# Substitutions in a nanobody against a GrpB family protein

The target is a GrpB family protein from Shewanella sp. SR44-3.

Target sequence: MIVEVVPYRLEWRKDFEIEKEVLIKYLGGHISEIHHIGSTSVIGLAAKPIIDIILEVPSLIKLDSELNVFQVLGYEAMGEFGIRGRRYYRKGGGNRTHQIHAFEVGDANIDRHIAFRDYLAAHPAVRLEYQDLKIQLAKECENDIDQYCTGKDSFVKHHEAKALQWVAKV

Starting nanobody, numbered sequentially along the chain: EVQLVESGGGLVQPGGSLRLSCTASGMTKKIDYLGWYRQAPGNQRELAATISYRGSTYYADSVKGRFTISRDKNTVYLQMNSLKPEDTAVYYCHLVRMMSLGGHREYWGQGTQVTVSS

This is the structural model for those sequences.
């Protein structure tokens, strides 16, 4: 398996801000909000060094007209790529650096990603458990990629549900 | 091992039709999304169409109204009508199995040539 998990780097926050400024400059007319998400957005969490970005947009259909702009910025458009109501874009080819997930304002996927990020930020024990799991899976996965992916999936589903409950405060 | 085999490419005159197919072999788990990408000489690869497990479709603007994607289990089809010279490309089958919060596995075929010329 080609999964490299590295210690947290403060530069990831700066890398996000640099890309955010570029996206606003060239696509700002389409963007309501930009969020840093995924493991690189959580201070102290080891991660693959790939910056995950959510774009909140008023209209995905209008965003689709900007395919050439994404291409000039170095992104490959991947369509929904398995999540209904998403536009997925990736930058860096084989040396992936950034991933964009665009959703229309109000899409529940925005809330799910933000809640999970914030939950890990607020719960150091859960964050450490996630980090240890990722490091362990990266080391042990040579012969069973499906078991590696399934192990991480179970943890994420469980804590996403807890994150959503936590932010809702009943 | 998962293997994707594309077929149905070939040479066709402008205005003609072709039907591409792609079958996954060695797959033991459900595939969440299937799709077609294409790459013309000198160009970057671009998405043409996708279809979800539930049948929801997405089309690039350049092919809307002319191409129809469909699936039968782990086989995906692309019906291409009203073909134009600019549709000339290698067409790649692409399969995605989703995990939680953006985790995924993806598989690519080796490609099938479509040539539209008079």
């Amino acid at each position: 398996m080609i999964v490299e998990v590295v210690p947290y780097r403060l530069e990831w926050r700066k890398d996000f801000e640099i890309e955010k400024e570029v996206l606003i400059k060239y696509l700002g007319g389409h963007i309501s909000e930009i969020h840093h998400i995924g493991s690189t957005s959580v201070i102290g969490l080891a991660a693959k060094p790939i910056i995950d970005i959510i774009l909140e947009v008023p209209s995905l259909i209008k965003l689709d007209s900007e395919l050439n702009v994404f291409q000039v910025l170095g992104y490959e458009a991947m369509g929904e790529f398995g999540i209904r109501g998403r536009r997925y874009y990736r930058k860096g080819g084989g040396n992936r650096t950034h991933q964009i997930h665009a959703f229309e304002v109000g899409d529940a996927n925005i809330d799910r990603h933000i809640a999970f990020r914030d939950y890990l930020a607020a719960h150091p024990a859960v964050r450490l458990e996630y980090q240890d799991l990722k490091i362990q899976l990266a080391k042990e996965c040579e012969n069973d990629i499906d078991q590696y992916c399934t192990g991480k999936d179970s943890f994420v589903k469980h804590h996403e549900a807890k994150a959503l409950q936590w932010v809702a405060k009943v | 091992e998962v293997q994707l085999v594309e077929s149905g490419g070939g040479l066709v005159q402008p205005g003609g039709s072709l039907r591409l197919s792609c079958t996954a072999s060695g797959m033991t788990k459900k595939i969440d999304y299937l799709g077609w990408y294409r790459q013309a000489p000198g160009n970057q690869r671009e998405l043409a169409a996708t279809i979800s497990y539930r049948g929801s479709t997405y089309y690039a603007d350049s092919v809307k109204g002319r191409f129809t994607i469909s699936r039968d289990k782990n086989t995906v089809y692309l019906q291409m009508n009203s073909l134009k010279p600019e549709d000339t490309a290698v067409y790649y089958c692409h399969l995605v199995r989703m995990m939680s919060l953006g985790g995924h596995r993806e598989y690519w075929g080796q490609g099938t040539q479509v040539t539209v010329s008079s």

Everything reported here, structures and outcomes alike, was computed by modelling the complexes and judging their interfaces; nothing was measured.

## p.Ser100Leu

The first design carried p.Ser100Leu, in CDR3, and was predicted to weaken affinity for the target. In the starting design, the baseline here, Ser100 hydrogen-bonded to the target's Asp153 through both its backbone and its side chain, and packed against Val156 and Lys157. The leucine variant gave no placement reliable enough to read new contacts from. A likely reason is that leucine's side chain cannot form hydrogen bonds, so the one to Asp153 could not be kept. The baseline stayed as it was.

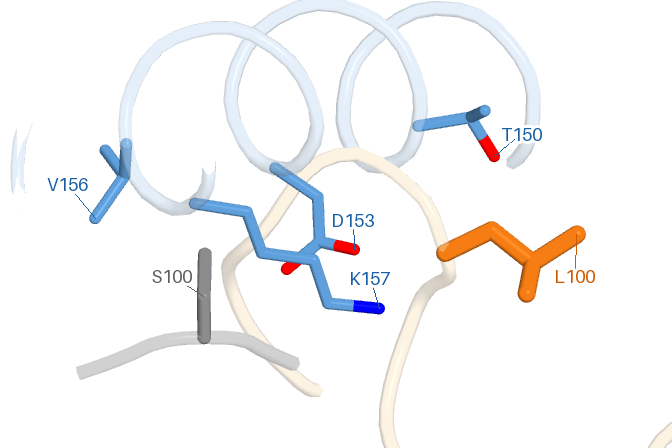
Close-up of p.Ser100Leu laid onto the earlier design's pose, with the old side chain in gray, the new one in orange and the target's Thr150, Asp153, Val156 and Lys157 in blue. Each close-up shows one of several predicted models, with close polar atoms joined by dashes; the description keeps to bonds found in a majority of the models.

## p.Tyr58Phe

With p.Tyr58Phe, in CDR2, the predicted interaction was reinforced. Tyr58 had packed against the target's Arg87, and Phe58 did the same, so the aromatic contact survived without the hydroxyl. Elsewhere, the nanobody's Arg54 no longer sat close to the target's Arg84, a pairing of like charges. Relief of that repulsion may have contributed. Phe58 was carried forward into the new baseline.

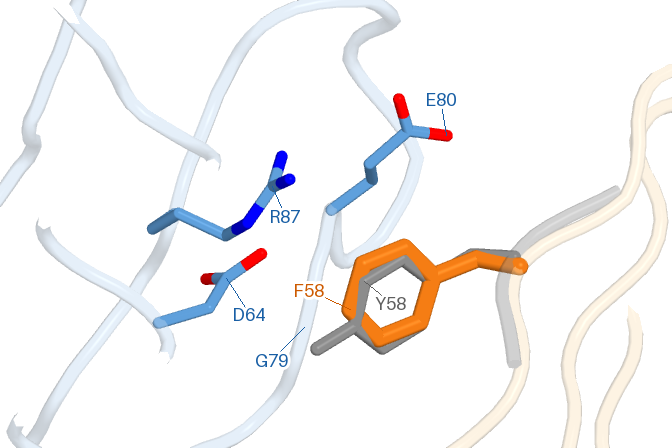
Close-up of p.Tyr58Phe with the target's Asp64, Gly79, Glu80 and Arg87.

## p.Met99Tyr

Set against the baseline, the design with p.Met99Tyr, in CDR3, was predicted to be better. Met99 had only packed against the target's Cys149. Tyr99 kept that contact, extended it to Thr150 and Asp153, and added hydrogen bonds to Asp146 and Thr150. The gain probably reflects a side chain that is both aromatic and polar, able to pack and hydrogen-bond at once. Tyr99 joined Phe58 in the baseline.

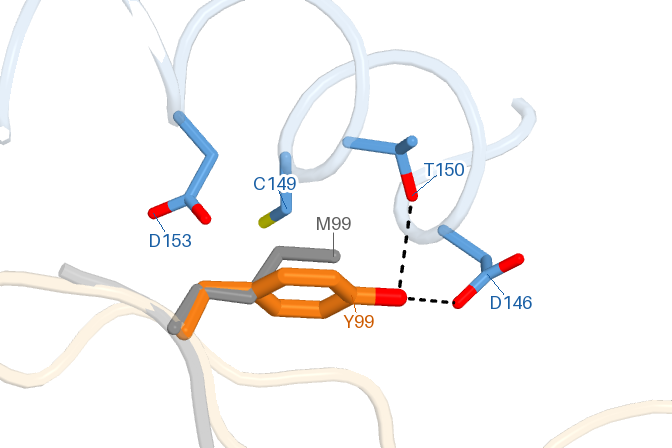
Close-up of p.Met99Tyr with the target's Asp146, Cys149, Thr150 and Asp153.

## p.Gly103Asp

Under p.Gly103Asp, also in CDR3, interaction with the target was predicted to be essentially unaffected. Gly103 had made no steady contact with the target. Asp103 packed against Cys149 and formed a salt bridge with Lys152, a sensible match of opposite charges. The contacts do not explain why this brought no predicted benefit. Glycine stayed in the baseline.

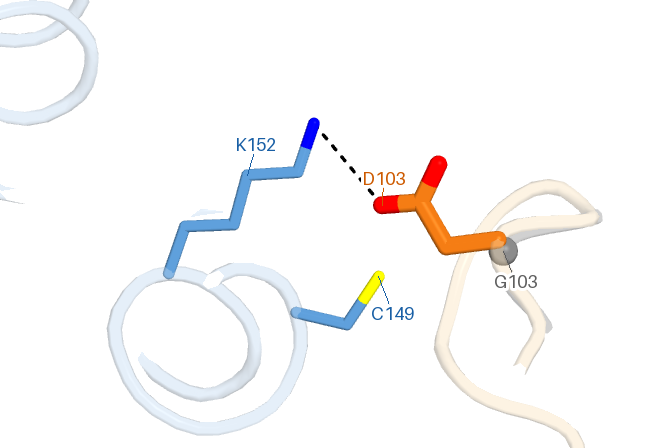
Close-up of p.Gly103Asp with the target's Cys149 and Lys152.

## p.Phe58Tyr, p.Gly102Ser and p.His104Tyr

This design returned position 58 to tyrosine with p.Phe58Tyr and added p.Gly102Ser and p.His104Tyr in CDR3; together they were predicted to weaken affinity for the target. Tyr58 packed against the target's Asp64 as well as Arg87. Gly102 had only grazed Ile83, and Ser102 held no steady contact. His104 had packed against Phe81 and Tyr88; Tyr104 kept the packing on Phe81 and hydrogen-bonded to Tyr88 and Arg96. The contacts look no poorer overall, so they do not account for the result, and the three changes cannot be separated. None was kept.

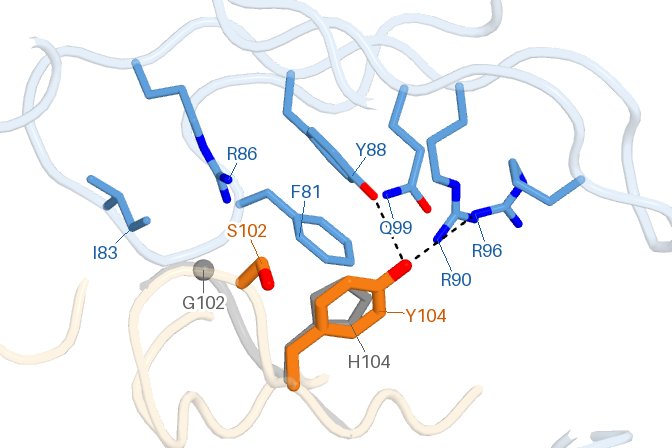
Close-up of p.His104Tyr and p.Gly102Ser with the target's Phe81, Ile83, Arg86, Tyr88, Arg90, Arg96 and Gln99.

## p.Val96Leu, p.Gly102Ser and p.His104Tyr

Here p.Gly102Ser and p.His104Tyr were combined with p.Val96Leu, all in CDR3 and with Phe58 retained, and the predicted interaction was strongly reinforced. Leu96 packed against the target's Phe81, as Val96 had. Ser102 now hydrogen-bonded to His113. Tyr104 packed against Phe81 and Tyr88 and hydrogen-bonded to Arg90 and Arg96. In the framework, Gln44 gained a backbone hydrogen bond to Gln71 and packing on Gln71 and Gly74, while Glu106 lost its packing on Phe81. The added polar contacts may explain much of the gain, though no single substitution can be credited. All three entered the baseline.

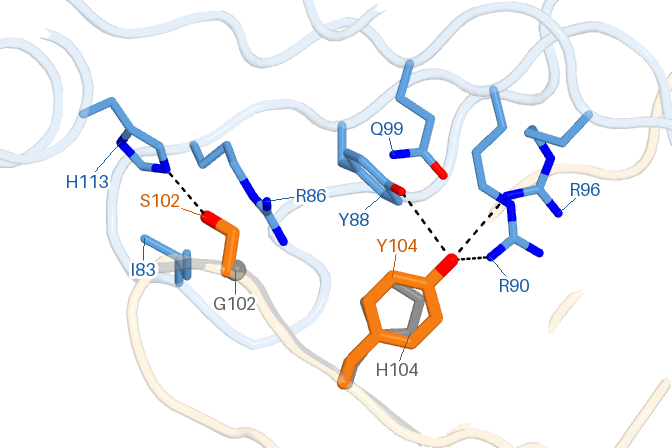
Close-up of p.His104Tyr and p.Gly102Ser with the target's Ile83, Arg86, Tyr88, Arg90, Arg96, Gln99 and His113.

## p.Tyr99Val, p.Leu101Phe and p.Tyr104Ile

Set against the baseline, the CDR3 design with p.Tyr99Val, p.Leu101Phe and p.Tyr104Ile was predicted to be far worse. In the baseline, Tyr99 hydrogen-bonded to the target's Asp146 and Thr150, Leu101 packed against Arg112, His113, Phe116 and Val156, and Tyr104 combined packing on Phe81 and Tyr88 with hydrogen bonds to Arg90 and Arg96. The variant's position was too uncertain for its contacts to be trusted. Valine and isoleucine side chains cannot hydrogen-bond, which probably hurt at positions 99 and 104, but the share of each change is unknown. The baseline was unchanged.

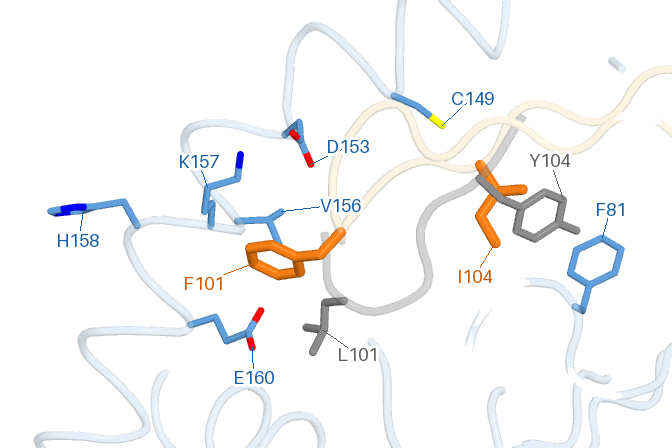
Close-up of p.Leu101Phe and p.Tyr104Ile laid onto the earlier design's pose, with the target's Phe81, Cys149, Asp153, Val156, Lys157, His158 and Glu160.

## p.Phe58Trp

Under p.Phe58Trp, in CDR2, interaction with the target was predicted to be strongly disfavoured. Phe58 packed against the target's Gly79, Glu80 and Arg87, whereas Trp58 held no steady contact. Framework residue Gln44 also lost its backbone hydrogen bond to Gln71 and its packing on Gly74 and Tyr75. Tryptophan is aromatic too, so its greater bulk is the likelier problem. Phe58 stayed.

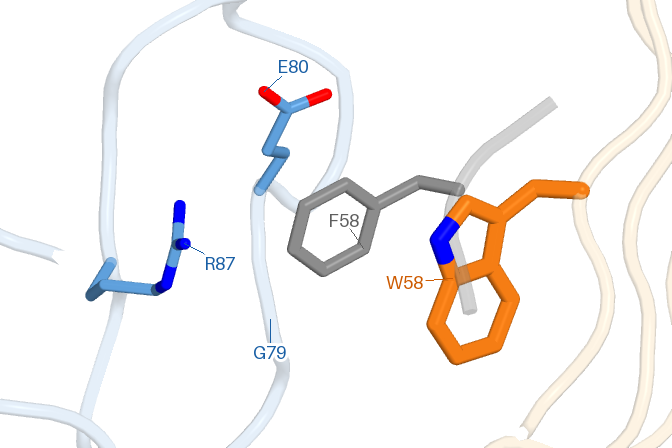
Close-up of p.Phe58Trp with the target's Gly79, Glu80 and Arg87.

## p.Ser102Ile

The single CDR3 substitution p.Ser102Ile was predicted to weaken affinity for the target. Ser102 had hydrogen-bonded to the target's His113. Ile102 instead packed against His101 and His113, trading a polar contact for a greasy one. Losing the hydrogen bond, which isoleucine's side chain cannot make, probably cost more than the packing returned. Serine was retained.

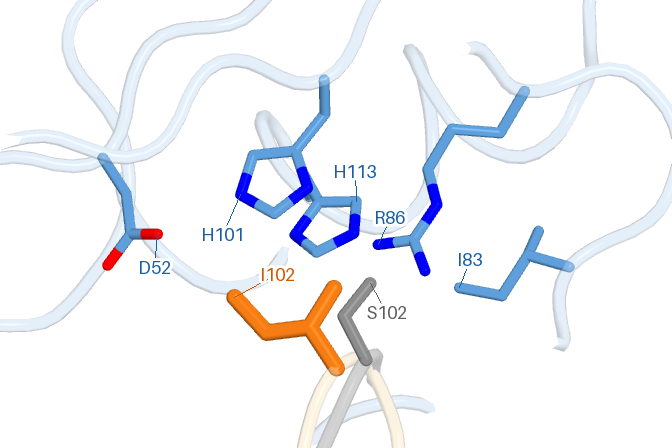
Close-up of p.Ser102Ile with the target's Asp52, Ile83, Arg86, His101 and His113.

## p.Leu96Arg, p.Tyr99Asp and p.Leu101Ile

With p.Leu96Arg, p.Tyr99Asp and p.Leu101Ile together in CDR3, the predicted interaction was severely undermined. The baseline had Leu96 on the target's Phe81, Tyr99 hydrogen-bonded to Asp146 and Thr150, and Leu101 packed around His113 and Val156. No dependable arrangement emerged for the variant. One plausible factor is that Asp99 would bring a negative charge towards the target's acidic Asp146, but the three effects cannot be untangled. The baseline stood.

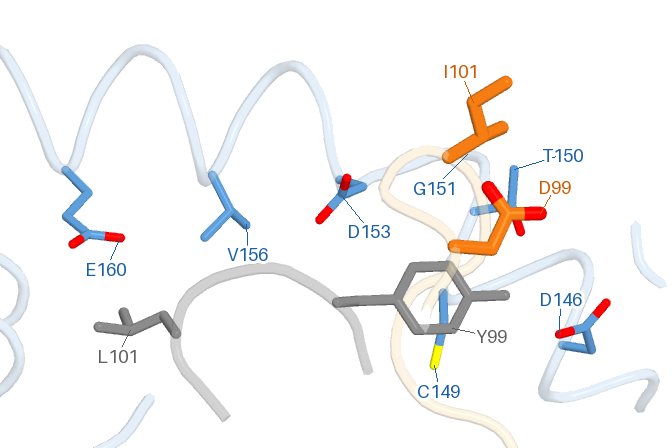
Close-up of p.Leu101Ile and p.Tyr99Asp laid onto the earlier design's pose, with the target's Asp146, Cys149, Thr150, Gly151, Asp153, Val156 and Glu160.

## p.Glu106Thr

Set against the baseline, the design with p.Glu106Thr, near the end of CDR3, was predicted to be far worse. Glu106 formed a salt bridge with the target's Arg90. The model of the threonine variant was not trustworthy enough to show what replaced it. Threonine carries no charge and so cannot form that salt bridge, which is the likeliest reason for the decline. Glutamate was kept.

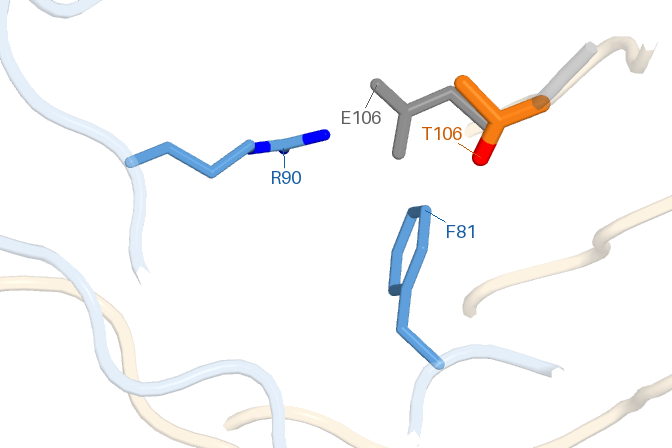
Close-up of p.Glu106Thr laid onto the earlier design's pose, with the target's Phe81 and Arg90.

## p.Leu96Ala, p.Arg97Gln and p.Tyr104Phe

Under the combination of p.Leu96Ala, p.Arg97Gln and p.Tyr104Phe, all in CDR3, interaction with the target was predicted to be strongly disfavoured. Ala96 still touched the target's Phe81, but Gln97 lost the salt bridge Arg97 had made with Asp146. Phe104 kept the packing on Phe81 and Tyr88 without the hydrogen bonds to Arg90 and Arg96. The nanobody also shifted on the target: Tyr33 gained a hydrogen bond to the backbone of Met78, while Gln44 lost its backbone hydrogen bond to Gln71. Loss of polar and charged contacts probably outweighed the gains, with no way to apportion the blame. Nothing was carried forward.

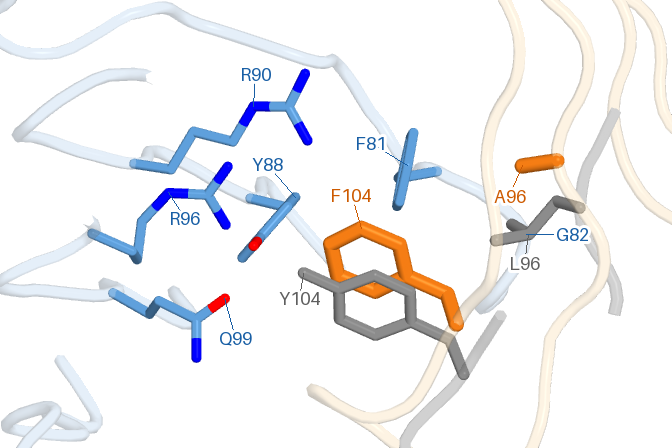
Close-up of p.Tyr104Phe and p.Leu96Ala with the target's Phe81, Gly82, Tyr88, Arg90, Arg96 and Gln99.

## p.Tyr33Asn, p.Leu96Ala and p.Arg97Gln

This design paired p.Leu96Ala and p.Arg97Gln with p.Tyr33Asn in CDR1, and was predicted to weaken affinity for the target greatly. Tyr33 had packed against the target's Gly82; Asn33 packed against Phe81 and Gly82 and hydrogen-bonded to the backbone of Gly82. Ala96 still met Phe81, but Gln97 again made no steady contact in place of the salt bridge to Asp146. The pose moved here too, and Tyr37 lost its hydrogen bond to the backbone of Met78. The missing charge at position 97 is a reasonable suspect, though it was never changed without Leu96Ala. The baseline held.

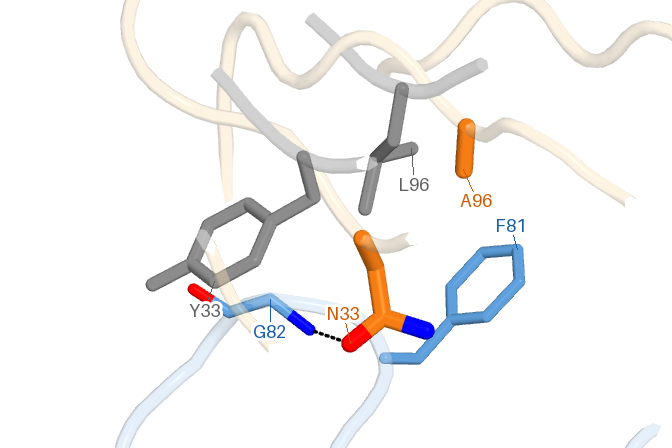
Close-up of p.Tyr33Asn and p.Leu96Ala with the target's Phe81 and Gly82.

## p.Ser100Leu on the newer baseline

With p.Ser100Leu placed on the improved baseline, the predicted interaction was severely undermined. Ser100 still made its backbone and side-chain hydrogen bonds to the target's Asp153 and packed against Val156 and Lys157. Leucine once more left no pose worth interpreting. The inference from the starting design still fits: a nonpolar side chain cannot replace serine's hydrogen bond. Serine remained.

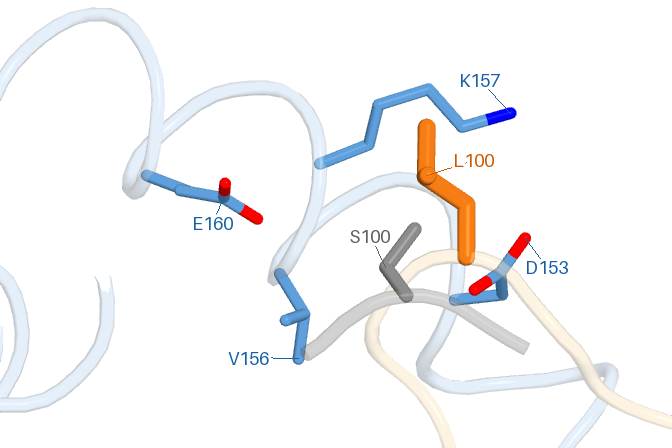
Close-up of p.Ser100Leu laid onto the earlier design's pose, with the target's Asp153, Val156, Lys157 and Glu160.

## p.Ser102Asp

Set against the baseline, the design with p.Ser102Asp, in CDR3, was predicted to be equivalent. Ser102's hydrogen bond to the target's His113 disappeared, and Asp102 only brushed Lys152. Ser56 gained a hydrogen bond to Arg84, while Met98, Tyr99 and Leu101 each lost some packing. These gains and losses may roughly cancel. Serine stayed in the baseline.

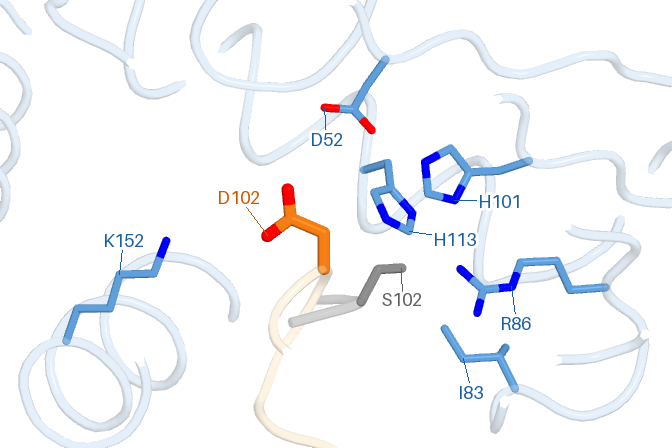
Close-up of p.Ser102Asp with the target's Asp52, Ile83, Arg86, His101, His113 and Lys152.

## p.Met98Tyr, p.Ser100Asp and p.Tyr104Met

Under p.Met98Tyr, p.Ser100Asp and p.Tyr104Met, all in CDR3, interaction with the target was predicted to be strongly disfavoured. Met98 had packed against the target's Gly82 and Ile83, Ser100 had hydrogen-bonded to Asp153, and Tyr104 had joined packing to hydrogen bonds with Arg90 and Arg96. The variant's binding mode could not be resolved with confidence. Asp100 would probably be repelled by the like-charged Asp153, but the other two changes may matter as much. None was adopted.

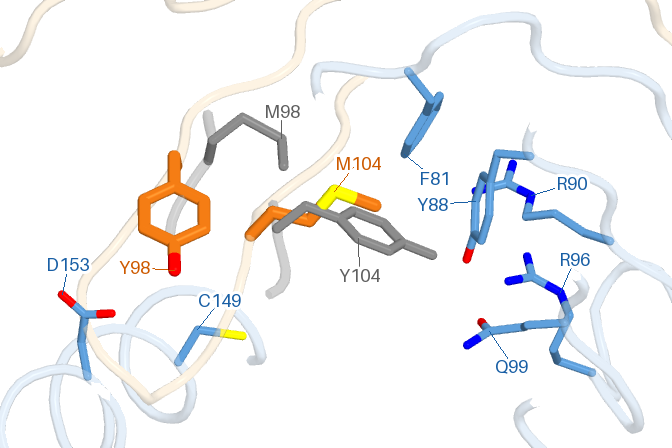
Close-up of p.Tyr104Met and p.Met98Tyr laid onto the earlier design's pose, with the target's Phe81, Tyr88, Arg90, Arg96, Gln99, Cys149 and Asp153.

## p.Leu101Trp

The CDR3 substitution p.Leu101Trp was predicted to leave affinity for the target about as it was. Leu101 packed against the target's Arg112, His113, Phe116 and Val156; Trp101 packed against Ile83, Arg86, Phe103 and His113. One largely nonpolar side chain thus replaced another, with different neighbours, which may be why little changed overall. Leucine was retained.

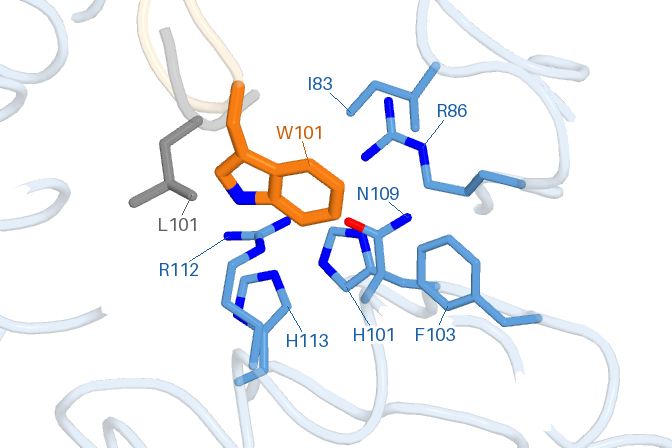
Close-up of p.Leu101Trp, with the old binder laid onto the new pose and the target's Ile83, Arg86, His101, Phe103, Asn109, Arg112 and His113.

## p.Tyr33Ser, p.Arg54Asp and p.Gly103Asp

With p.Tyr33Ser in CDR1, p.Arg54Asp in CDR2 and p.Gly103Asp in CDR3, the predicted interaction was reinforced. Ser33 made only a faint contact with the target's Gly82, where Tyr33 had packed. Asp54 came near Arg84, though only marginally. Asp103 formed salt bridges with Lys48 and Lys152 and packed against Cys149. Leu101 gained packing on Ile83 and a backbone hydrogen bond to Arg86, while Gln44 lost its contacts with Gln71, Gly74 and Tyr75. Acidic side chains facing basic target residues probably helped, but the gain belongs to the set: Gly103Asp alone had made no clear difference on an earlier baseline. All three were carried forward.

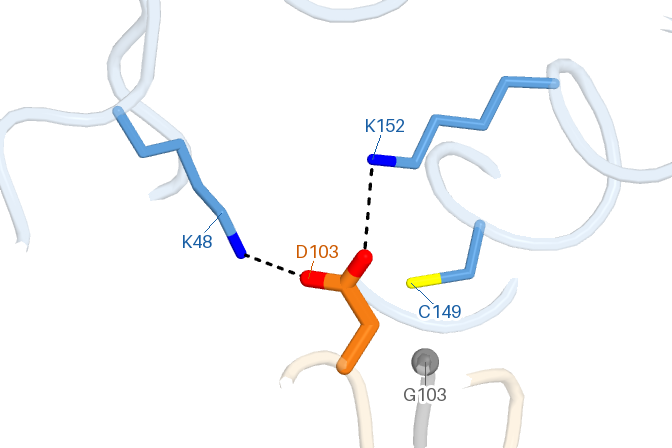
Close-up of p.Gly103Asp with the target's Lys48, Cys149 and Lys152.

## The resulting design

This last design was the best of the run, predicted to be far better than the start. It combines Ser33, Asp54, Phe58, Leu96, Tyr99, Ser102, Asp103 and Tyr104.

Best design: EVQLVESGGGLVQPGGSLRLSCTASGMTKKIDSLGWYRQAPGNQRELAATISYDGSTFYADSVKGRFTISRDKNTVYLQMNSLKPEDTAVYYCHLLRMYSLSDYREYWGQGTQVTVSS

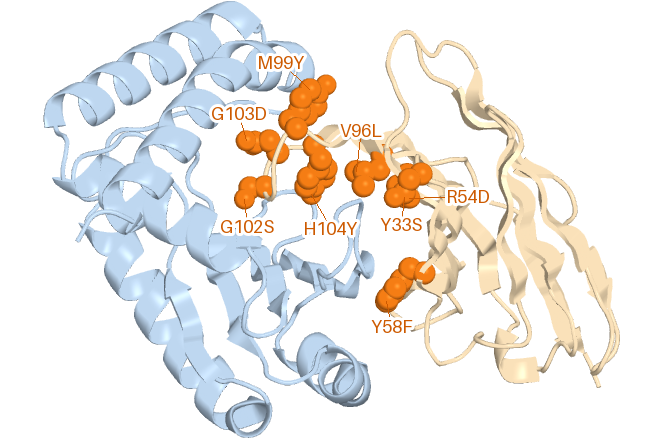
The whole final complex, with the target in pale blue, the binder in pale orange and the side chains that differ from the start as orange spheres.

## What this target wants from a binder

The predictions favor a CDR3 that mixes aromatic, polar and charged side chains. The clearest lessons come from single substitutions. Position 100 wants serine, beside the target's Asp153; leucine failed on two baselines. Position 106 wants glutamate, opposite Arg90. Position 99 favors tyrosine over methionine, near Asp146 and Cys149. In CDR2, position 58 favors phenylalanine over tyrosine, and tryptophan appears too large.

Some positions are more tolerant. At 102, serine and aspartate were predicted to be equivalent, while isoleucine was worse. At 101, leucine and tryptophan both served.

Other lessons rest on combinations and are less certain. Tyrosine at 104, able to pack on Phe81 and Tyr88 and hydrogen-bond to Arg90 and Arg96, belongs to the best design, and designs replacing it with phenylalanine, isoleucine or methionine all declined. Leucine at 96, against Phe81, and arginine at 97, paired with Asp146, also look worth keeping. Aspartate at 103 suits the basic Lys48 and Lys152, but its benefit appeared only alongside changes at 33 and 54.

What the predictions advise against is giving up charge pairs with Arg90 or Asp146, putting nonpolar side chains where CDR3 hydrogen-bonds, and placing acidic ones beside Asp146 or Asp153, although that last caution comes only from combined changes.